# Nanobody Mutations Against Methylmalonyl-CoA Epimerase, Read Through Their Contacts

The target is a bacterial methylmalonyl-CoA epimerase, and the binder is a nanobody; both are numbered sequentially along the chains shown.

Target sequence: MLNGLDHIGIAVADLEQAVPLWLKITGGKLVHREIVASQKVEVAVIEIGSLHVELLRGVSDDSPIAKFIAARGAGIHHIALRSTAAQEELDRLKQTGVRLIDETVRTGAEDSRVGFIHPKSVEGVLLEVVEPGHK

Starting nanobody, the first reference: QVQLQESGGGSVQAGGSLRLSCVASGSIDDDTFLDWYRQAPGKQRELVAGILKSDITIYGDFVKGRFTISRDNAKNTVYLQMDSLKPEDTAVYYCAANDKWILREEYTYWGHGTQVTVSS

Structure prediction before any mutation:
């Protein structure tokens, strides 16, 4: 069961510029920063009340985030929806004919279990299913 | 499913030019980058250039205007024009296809590669 918003992912060119700007504008706080090597992404998590925003920088020219920015500019990359059982949710979605990017959960930030739904099934929106990791 | 076949590699002297071609078979949509990568012996594979069906392009930093990517949508073919070649451009050049939304590099389709050798 999908049961809420986990975070919004924002593609940015430079975290050293974007993090201070977002903190200044939102009054939020930087609560986590991590390199996710499997995705070639550096992520900074900003907490704004109950909202988590993940600022995403591509660590190399061939990073999917760098390519996203080249094609569409910086901005909203994905919406992540929370689940307590991400693999079961992906299995259910596969049976409905939804086009999945990931049929099997992968490790995401903070040891989460994640999988993406292709935007072509969802009116051009990249959706992520996230099972939070243990903290 | 995408299949990719490169051609046009070979040997040239420094300062020369080559034009690589890659024919894609299968479904190529608006979300798919067609890329050129290269890998020199003992080095990691690196992005040379990429292009979308809409003609949006990207280039690796080292290209510095010497290489130009283009495509012919009617022939489902992407080209890499390489000018002012240097010995350090010697590598196997690979065509690749990847979706701009996918964060996972293992979902990239790869061609077999074509050798480019630039002698001094």
């Amino acid at each position: 069961m999908l049961n809420g918003l986990d975070h919004i992912g924002i593609a940015v060119a430079d975290l050293e510029q974007a993090v201070p700007l977002w903190l200044k504008i939102t009054g939020g706080k930087l609560v986590h920063r991590e390199i996710v090597a499997s995705q070639k992404v550096e992520v900074a998590v900003i907490e704004i009340g109950s909202l988590h925003v993940e600022l995403l920088r591509g660590v190399s020219d061939d990073s999917p985030i760098a390519k996203f920015i080249a094609a569409r500019g910086a901005g909203i990359h994905h919406i992540a929806l929370r689940s307590t059982a991400a693999q079961e949710e992906l299995d259910r979605l596969k049976q409905t004919g939804v086009r999945l990017i990931d049929e099997t959960v992968r490790t995401g930030a903070e040891d989460s279990r994640v999988g993406f739904i292709h935007p072509k099934s969802v009116e051009g929106v990249l959706l992520e299913v996230v099972e939070p990791g243990h903290k | 499913q995408v299949q990719l076949q490169e051609s046009g590699g070979g040997s040239v002297q420094a300062g020369g030019s080559l034009r690589l071609s890659c024919v894609a078979s299968g479904s190529i949509d608006d979300d798919t980058f067609l890329d050129w990568y290269r890998q020199a012996p003992g080095k990691q594979r690196e992005l040379v250039a990429g292009i979308l069906k809409s003609d949006i392009t990207i280039y690796g930093d080292f290209v510095k205007g010497r290489f130009t990517i283009s495509r012919d949508n009617a022939k489902n073919t992407v080209y890499l024009q390489m000018d002012s070649l240097k010995p350090e451009d010697t590598a196997v050049y690979y065509c690749a296809a990847n979706d701009k939304w996918i964060l996972r590099e293992e979902y990239t389709y790869w061609g077999h590669g074509t050798q480019v050798t630039v002698s001094s």

Structures and binding effects alike were computed from models, and none has been tested in the laboratory.

## Design 1: leucine in place of Asp35, arginine in place of Asp99

This design changed Asp35 in CDR1 to leucine and Asp99 in CDR3 to arginine. Predicted binding was greatly reduced, and the reference was kept. In the reference, binder Asp35 formed a salt bridge with target Lys67, while binder Asp99 hydrogen-bonded to target His118. Leucine cannot pair with a lysine, so the lost charge at position 35 probably hurt. The model of the double mutant was too uncertain to show new contacts, and the two mutations cannot be separated.

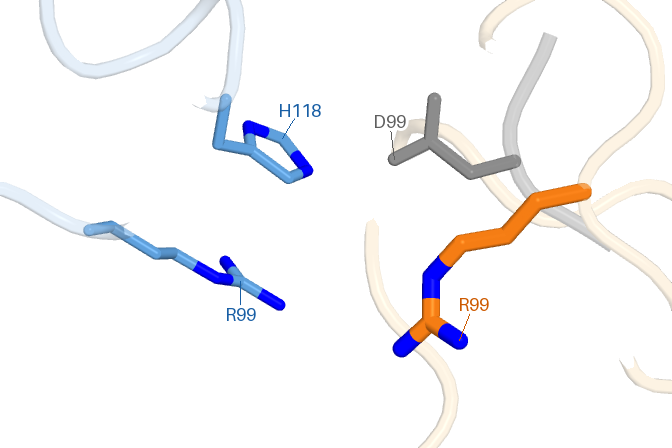
Arginine in place of binder Asp99, near target Arg99 and His118, with the old side chain gray, the new one orange and target residues blue. The close-ups each come from a single predicted structure, whose polar contacts are dashed; a bond that most other predictions lack is treated as absent in the text.

## Design 2: threonine in place of Asp29, asparagine in place of Ile102, tyrosine in place of Arg104

One mutation fell in CDR1, at Asp29, and two in CDR3, at Ile102 and Arg104. Together they were computed to be strongly unfavorable, so the reference did not change. Asp29 had made only slight contact with target Lys120. Ile102 had packed against target Ile101, and Arg104 had paired with target Asp102 while sitting close to the like-charged target Arg106. Swapping a greasy side chain for polar asparagine beside Ile101 may have contributed, but no reliable pose emerged to confirm it.

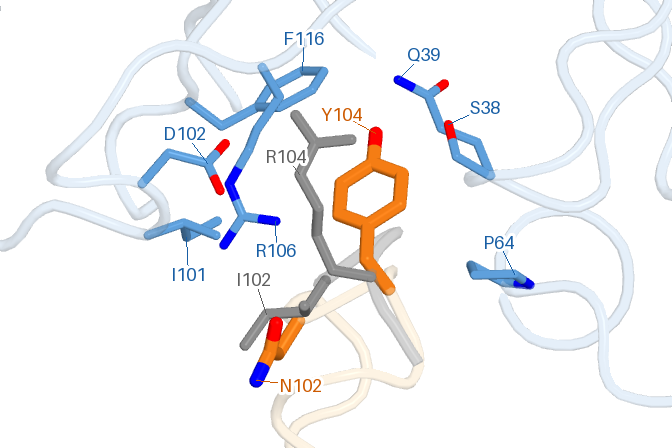
Tyrosine in place of binder Arg104 and asparagine in place of Ile102, laid onto the earlier pose near target Ile101, Asp102 and Arg106.

## Design 3: isoleucine in place of Leu52, arginine in place of Ser54

Both mutations were in CDR2. The modelled interface deteriorated sharply, and the reference stayed in place. Leu52 had only grazed target Ala71, and Ser54 had no lasting contact with the target. Leucine to isoleucine is a mild change of shape, whereas serine to arginine adds both bulk and positive charge. Still, the earlier contacts do not explain so large a drop, and the new pose was too uncertain to help.

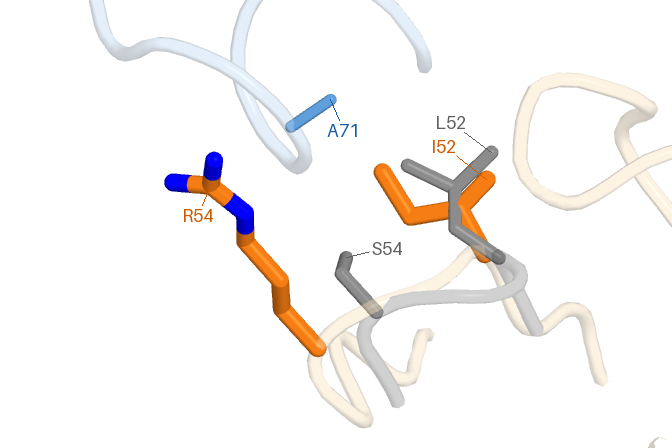
Isoleucine in place of binder Leu52 and arginine in place of Ser54, laid onto the earlier pose near target Ala71.

## Design 4: isoleucine in place of Glu106

A single mutation replaced Glu106, in CDR3, with isoleucine. Predicted binding was reduced, and the reference was retained. Binder Glu106 had formed a salt bridge with target Arg106. Isoleucine carries no charge, so the likely cost was leaving that arginine without its partner. The new pose could not be trusted in detail, so this rests on what was removed rather than on any contact seen afterwards.

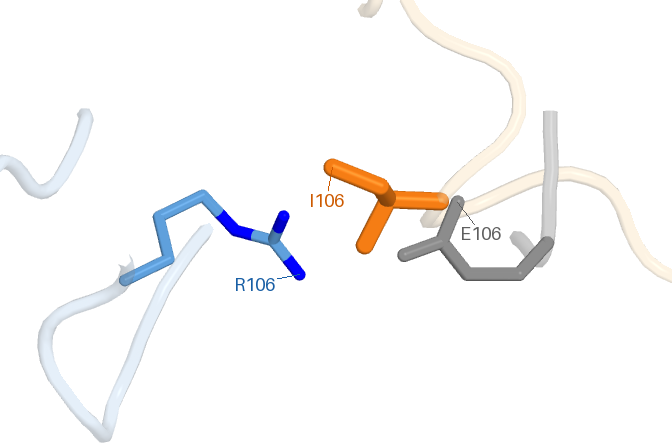
Isoleucine in place of binder Glu106, beside target Arg106.

## Design 5: glycine in place of Phe33

Here Phe33, in CDR1, became glycine. The mutation was computed to be highly unfavorable and was not carried forward. The phenylalanine ring had rested against target Lys67 and Ala71. Glycine has no side chain to cover them, so a loss of packing is the probable reason. Once again the modelled pose was unreliable, and whatever replaced those contacts remains unknown.

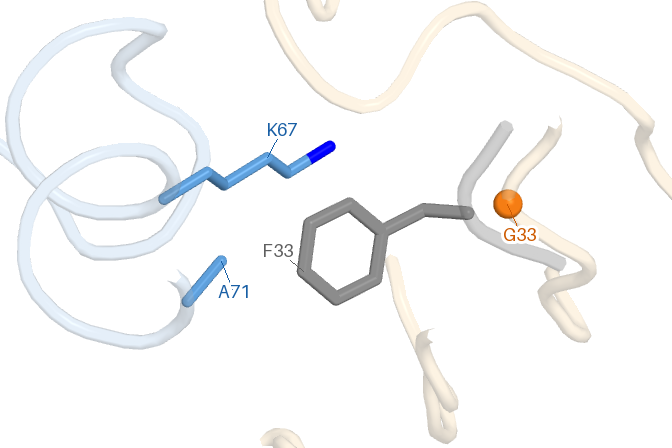
Glycine in place of binder Phe33, near target Lys67 and Ala71.

## Design 6: tryptophan in place of Phe33, aspartate in place of Arg104, leucine in place of Glu105

This design combined one CDR1 mutation with two neighboring ones in CDR3. Predicted binding was improved, and all three mutations passed into the new reference. Trp33 kept its packing on target Lys67, though not on Ala71. Asp104 exchanged the former pairing with target Asp102 for a salt bridge with target Arg106. Leu105 gave up a salt bridge with target Lys40, and an uneasy closeness to target Asp62, for packing on Lys40 and Pro64.

Elsewhere, binder Asp30 gained a salt bridge with target Lys120, while Tyr107 lost its packing on target Ile101. Placing a negative charge beside Arg106 is a plausible source of the gain, but the three mutations were never tested apart.

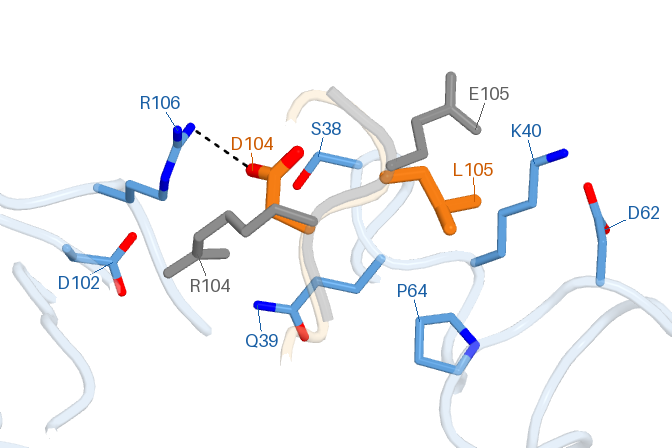
Aspartate in place of binder Arg104 and leucine in place of Glu105, near target Lys40, Asp62, Pro64, Asp102 and Arg106.

## Design 7: asparagine in place of Leu103, tyrosine in place of Leu105

Two CDR3 leucines were replaced, Leu103 by asparagine and Leu105 by tyrosine. The modelled interface deteriorated greatly, leaving the reference as it was. Leu103 had been packed among target Gln39, Pro64, Ile65, His77 and Phe116, and Leu105 against target Lys40 and Pro64. Polar asparagine is a poor match for the largely greasy surroundings of position 103, which may explain part of the loss. No dependable pose was available to divide the blame.

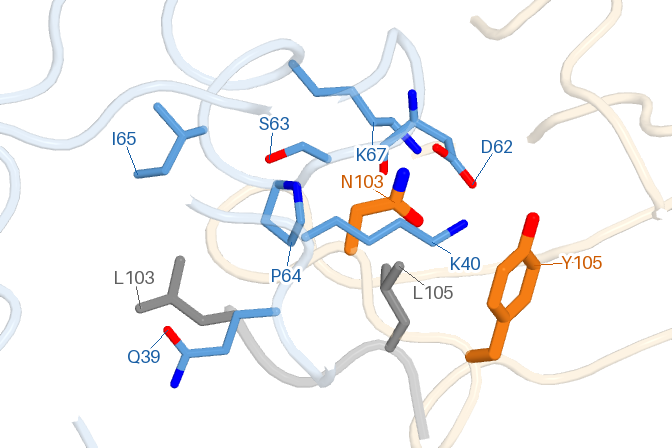
Asparagine in place of binder Leu103 and tyrosine in place of Leu105, laid onto the earlier pose near target Gln39, Lys40, Pro64 and Ile65.

## Design 8: tyrosine in place of Asp31

The only mutation put tyrosine at Asp31, in CDR1. Predicted binding was much reduced, and the reference held. Asp31 had formed a salt bridge with target Lys120. Tyr31 instead packed on target His118 and Lys120, and neighboring binder Asp30 lost its own salt bridge with that lysine. The new ring contacts apparently did not make up for the missing negative charge, although this alone may not account for so large an effect.

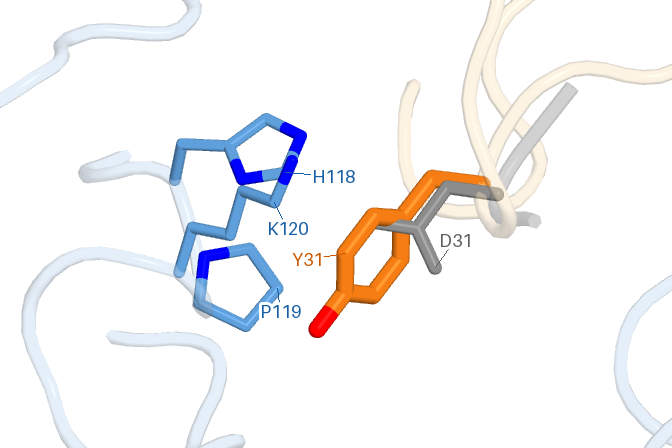
Tyrosine in place of binder Asp31, near target His118, Pro119 and Lys120.

## Design 9: glutamine in place of Asp30, tyrosine in place of Trp33, phenylalanine in place of Leu103

Two CDR1 mutations were joined by one in CDR3. The combination was computed to be unfavorable, and none of it was kept. Gln30 made no lasting contact where Asp30 had paired with target Lys120, and the Asp31 salt bridge to the same lysine disappeared too. Tyr33 still packed on target Lys67 and added a side-chain hydrogen bond to its backbone. Phe103 kept most of the leucine's neighbors but lost target Ile65, and Leu105 lost target Pro64. The weakened charge pairing at Lys120 is one possible cause among several.

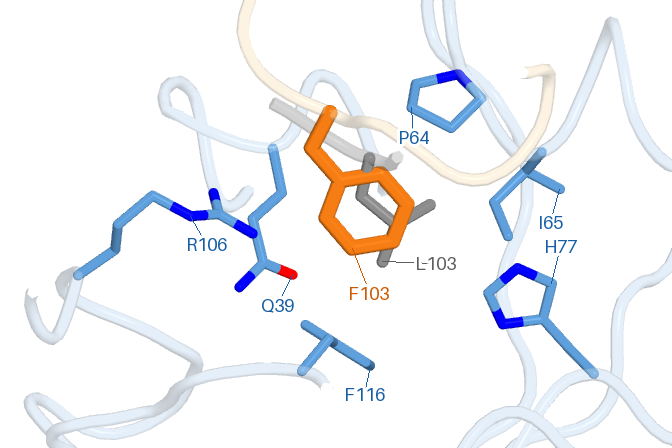
Phenylalanine in place of binder Leu103, among target Gln39, Pro64, Ile65, His77 and Phe116.

## Design 10: glutamate in place of Leu105, aspartate in place of Glu106

These adjacent CDR3 mutations brought back glutamate at position 105 and shortened the acid at 106. Predicted binding was greatly reduced, so the reference remained. Glu105 regained its salt bridge with target Lys40 but again lay near the negative charge of target Asp62. Asp106 had no lasting contact, whereas Glu106 had paired with target Arg106. Aspartate is shorter than glutamate, which may be why the pairing was lost.

Trp33 and Leu52 gained packing on target Ala70 and Ala71 respectively, but Asp30 and Asp31 both lost their salt bridges with target Lys120.

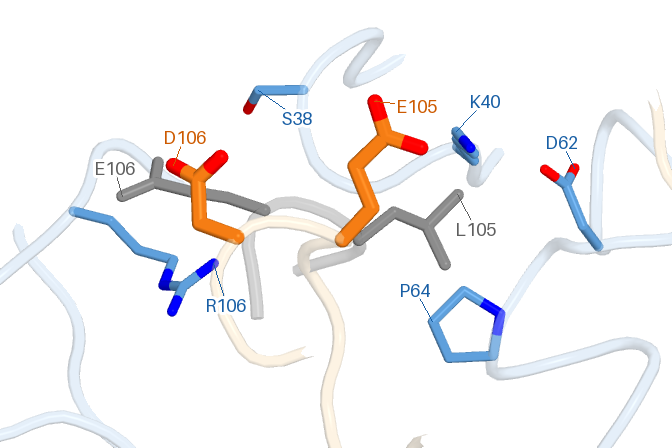
Glutamate in place of binder Leu105 and aspartate in place of Glu106, near target Lys40, Asp62, Pro64 and Arg106.

## Design 11: glutamate in place of Asp35, methionine in place of Trp101, asparagine in place of Leu103

One CDR1 mutation and two in CDR3 made up this design. The modelled interface deteriorated severely, and the reference was unchanged. Asp35 had paired with target Lys67; Trp101 had spread over target Phe68, Arg72, Pro119 and Leu126; Leu103 had filled its mostly greasy site. Methionine lacks tryptophan's broad aromatic surface, so lost coverage probably mattered. With no trustworthy pose, the share of each mutation stays open.

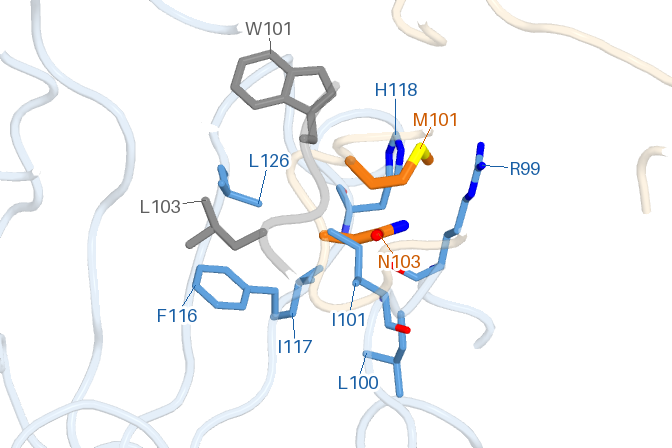
Methionine in place of binder Trp101 and asparagine in place of Leu103, laid onto the earlier pose near target Ile101, Phe116, His118 and Leu126.

## Design 12: serine in place of Asn98, arginine in place of Asp104, aspartate in place of Leu105

All three mutations were in CDR3. Predicted binding was reduced, and the reference stood. Ser98 barely reached target Lys67, to which Asn98 had hydrogen-bonded. Arg104 still packed on target Arg106, but now as a like charge instead of a salt-bridge partner. Asp105 kept only a faint contact with target Lys40. Repulsion between the two arginines is a reasonable suspect, though the mutations came together. Glu106 gained packing on target Arg106, while Asp30 lost its bridge to target Lys120.

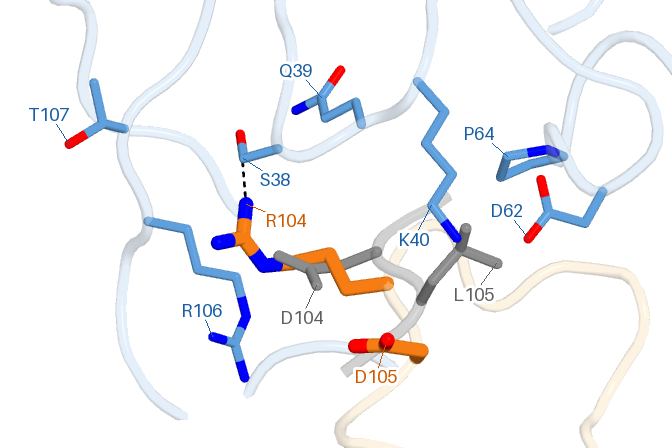
Arginine in place of binder Asp104 and aspartate in place of Leu105, near target Lys40, Asp62, Pro64 and Arg106.

## Design 13: asparagine in place of Asp31, phenylalanine in place of Leu105, histidine in place of Tyr107

This design changed Asp31 in CDR1 along with Leu105 and Tyr107 in CDR3. It was computed to be strongly unfavorable, and the reference was kept. Asp31 had paired with target Lys120, and Leu105 had packed on target Lys40 and Pro64. The Tyr107 side chain had hydrogen-bonded to the backbone of target Ile101 and to target Asp102 and Arg106. Neutral asparagine cannot replace a salt bridge, a likely part of the loss, but the pose was too uncertain to say more.

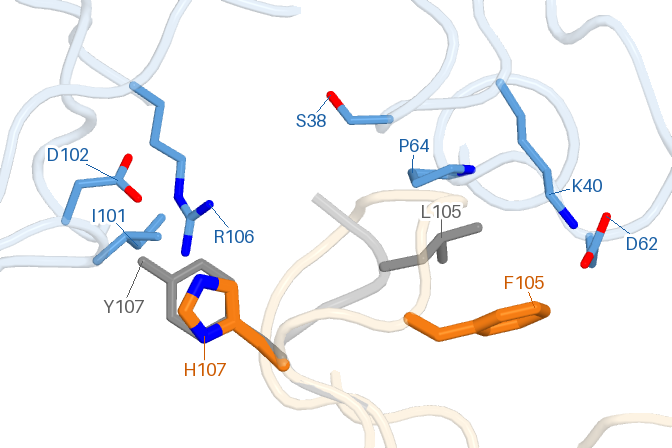
Phenylalanine in place of binder Leu105 and histidine in place of Tyr107, laid onto the earlier pose near target Pro64, Ile101, Asp102 and Arg106.

## Design 14: tyrosine in place of Leu105

Tyrosine replaced Leu105 in CDR3, this time alone. Predicted binding was reduced, and leucine stayed in the reference. Tyr105 still packed on target Lys40 but no longer on Pro64, and binder Asp30 lost its salt bridge with target Lys120. The larger, more polar side chain seems to fit this spot less well than compact leucine.

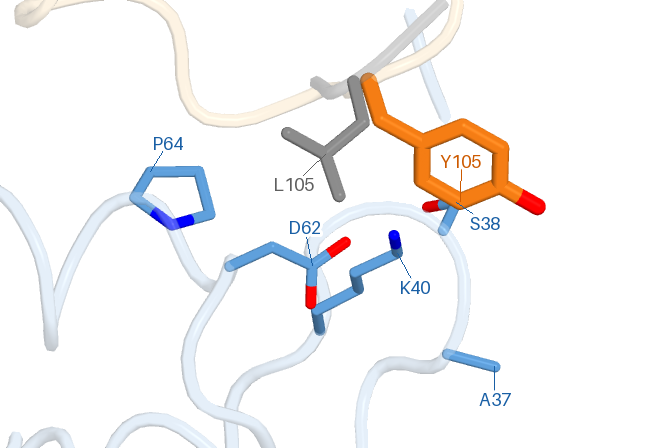
Tyrosine in place of binder Leu105, near target Ser38, Lys40, Asp62 and Pro64.

## Design 15: isoleucine in place of Lys100

The single mutation exchanged Lys100, in CDR3, for isoleucine. Predicted binding was greatly improved, and Ile100 entered the new reference. Lys100 had sat close to the like-charged target Arg72; Ile100 packed on both Arg72 and target Ala71. Relief from repulsion, together with new greasy contact, probably explains the gain.

Nearby, Trp33 gained packing on target Ala70 and Ala71, and Leu52 on Ala71. Ile56 lost Ala71, and Asp30 lost its salt bridge with target Lys120, so that bridge was evidently not indispensable in the model.

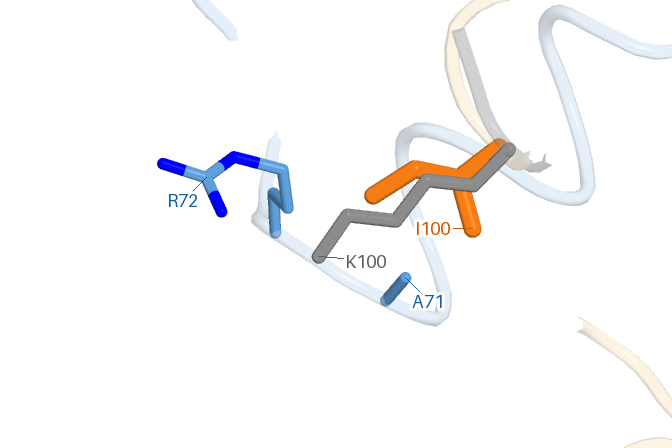
Isoleucine in place of binder Lys100, near target Ala71 and Arg72.

## Design 16: isoleucine in place of Leu52, arginine in place of Thr108

This design paired a CDR2 mutation with one in CDR3. The modelled interface improved, and both mutations joined the new reference. Ile52 packed on target Ala71 just as Leu52 had. Thr108 had no lasting contact, whereas Arg108 formed a salt bridge with target Asp62. That new pairing of opposite charges is the likelier contributor, though the mutations were not separated.

Ile56 regained target Ala71, and Ile100 exchanged Ala71 for target Phe68. Less helpfully, binder Lys53 came near the like-charged target Arg72, and Tyr107 lost packing on target Ile101.

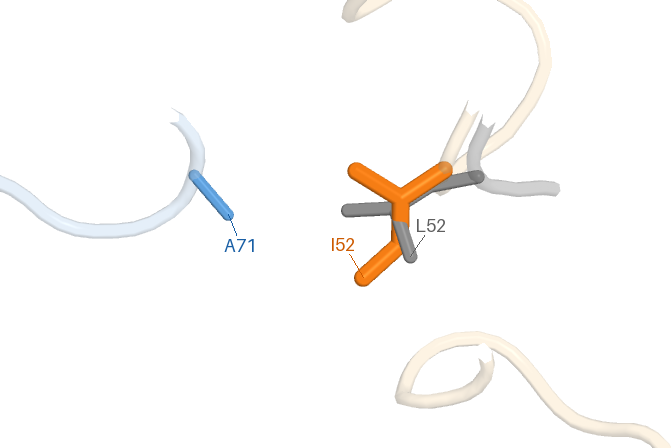
Isoleucine in place of binder Leu52, beside target Ala71.

## Design 17: tyrosine in place of Leu103

Leu103, in CDR3, was replaced by tyrosine alone. Predicted binding was much reduced, and the reference remained. Tyr103 packed on target Pro64, His77 and Phe116 and hydrogen-bonded to His77, but lost target Gln39 and Ile65. Leu105 also lost its packing and backbone hydrogen bond with target Ser38, and Tyr107 lost packing on target Arg106. The bulkier side chain probably suits this site poorly, even with an extra hydrogen bond.

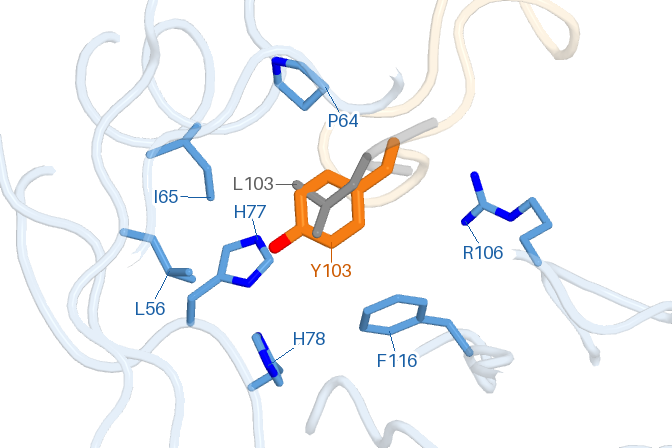
Tyrosine in place of binder Leu103, among target Pro64, Ile65, His77 and Phe116.

## Design 18: valine in place of Tyr107

Valine replaced Tyr107, in CDR3. The mutation was computed to be highly unfavorable, and tyrosine was retained. Val107 made no lasting contact, so the hydrogen bonds to the backbone of target Ile101 and to target Asp102 and Arg106 all vanished. Valine has neither a ring nor a hydroxyl, which fits the loss. Leu103 gained target Pro64, but Leu105 lost its contacts with target Ser38, and Arg108 its salt bridge with target Asp62.

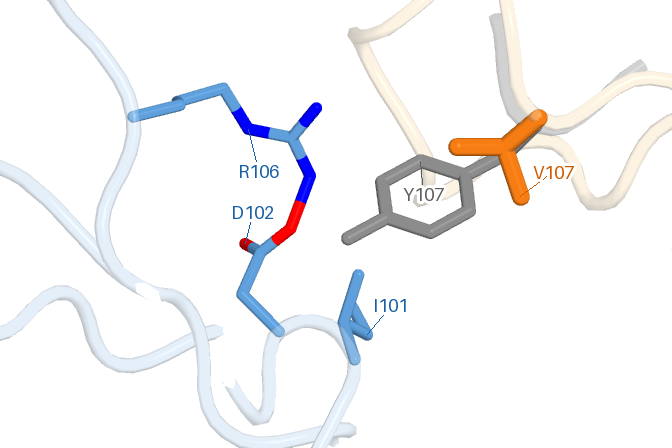
Valine in place of binder Tyr107, near target Ile101, Asp102 and Arg106.

## The final design

The best design overall was the reference set by design 16. It carried Trp33, Ile52, Ile100, Asp104, Leu105 and Arg108, and its predicted binding was far better than that of the starting nanobody.

Final nanobody: QVQLQESGGGSVQAGGSLRLSCVASGSIDDDTWLDWYRQAPGKQRELVAGIIKSDITIYGDFVKGRFTISRDNAKNTVYLQMDSLKPEDTAVYYCAANDIWILDLEYRYWGHGTQVTVSS

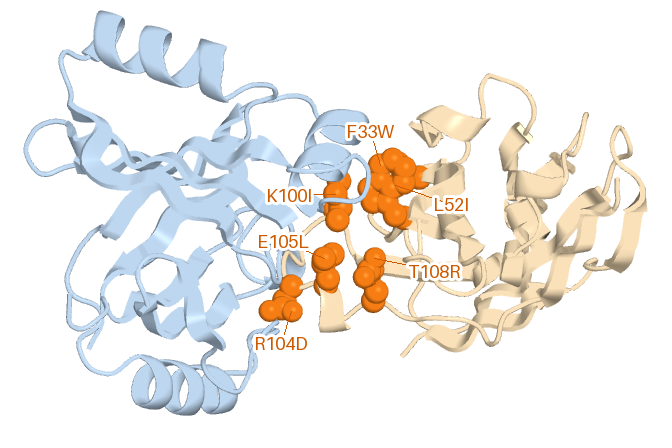
The whole final complex, with the target pale blue, the nanobody pale orange and the side chains that differ from the start shown as orange spheres.

## What this target wants from a binder

The predictions favor a CDR3 that alternates greasy and charged contacts. The clearest lessons come from single mutations. Position 100 favored isoleucine over lysine beside target Arg72. Position 103 favored leucine over tyrosine, and position 105 also favored leucine over tyrosine. Position 106 favored glutamate, which pairs with target Arg106, over isoleucine. Position 107 favored tyrosine, with its several hydrogen bonds, over valine.

In CDR1, position 33 needed a side chain larger than glycine. Tryptophan served well there, though it arrived with other mutations. Aspartate was favored over tyrosine at position 31, even though the final model shows no lasting salt bridge from it.

Other lessons are more tentative because mutations were combined. Aspartate at 104 and arginine at 108 appear to suit target Arg106 and Asp62. Asp35, Asn98 and Trp101 look worth keeping. Isoleucine at 52 appeared in both a poor and a favorable combination, so its own effect is unclear.

What the predictions advise against is positive charge facing target Arg72 or Arg106, acids at position 105 near target Asp62, and polar or bulkier replacements for Leu103.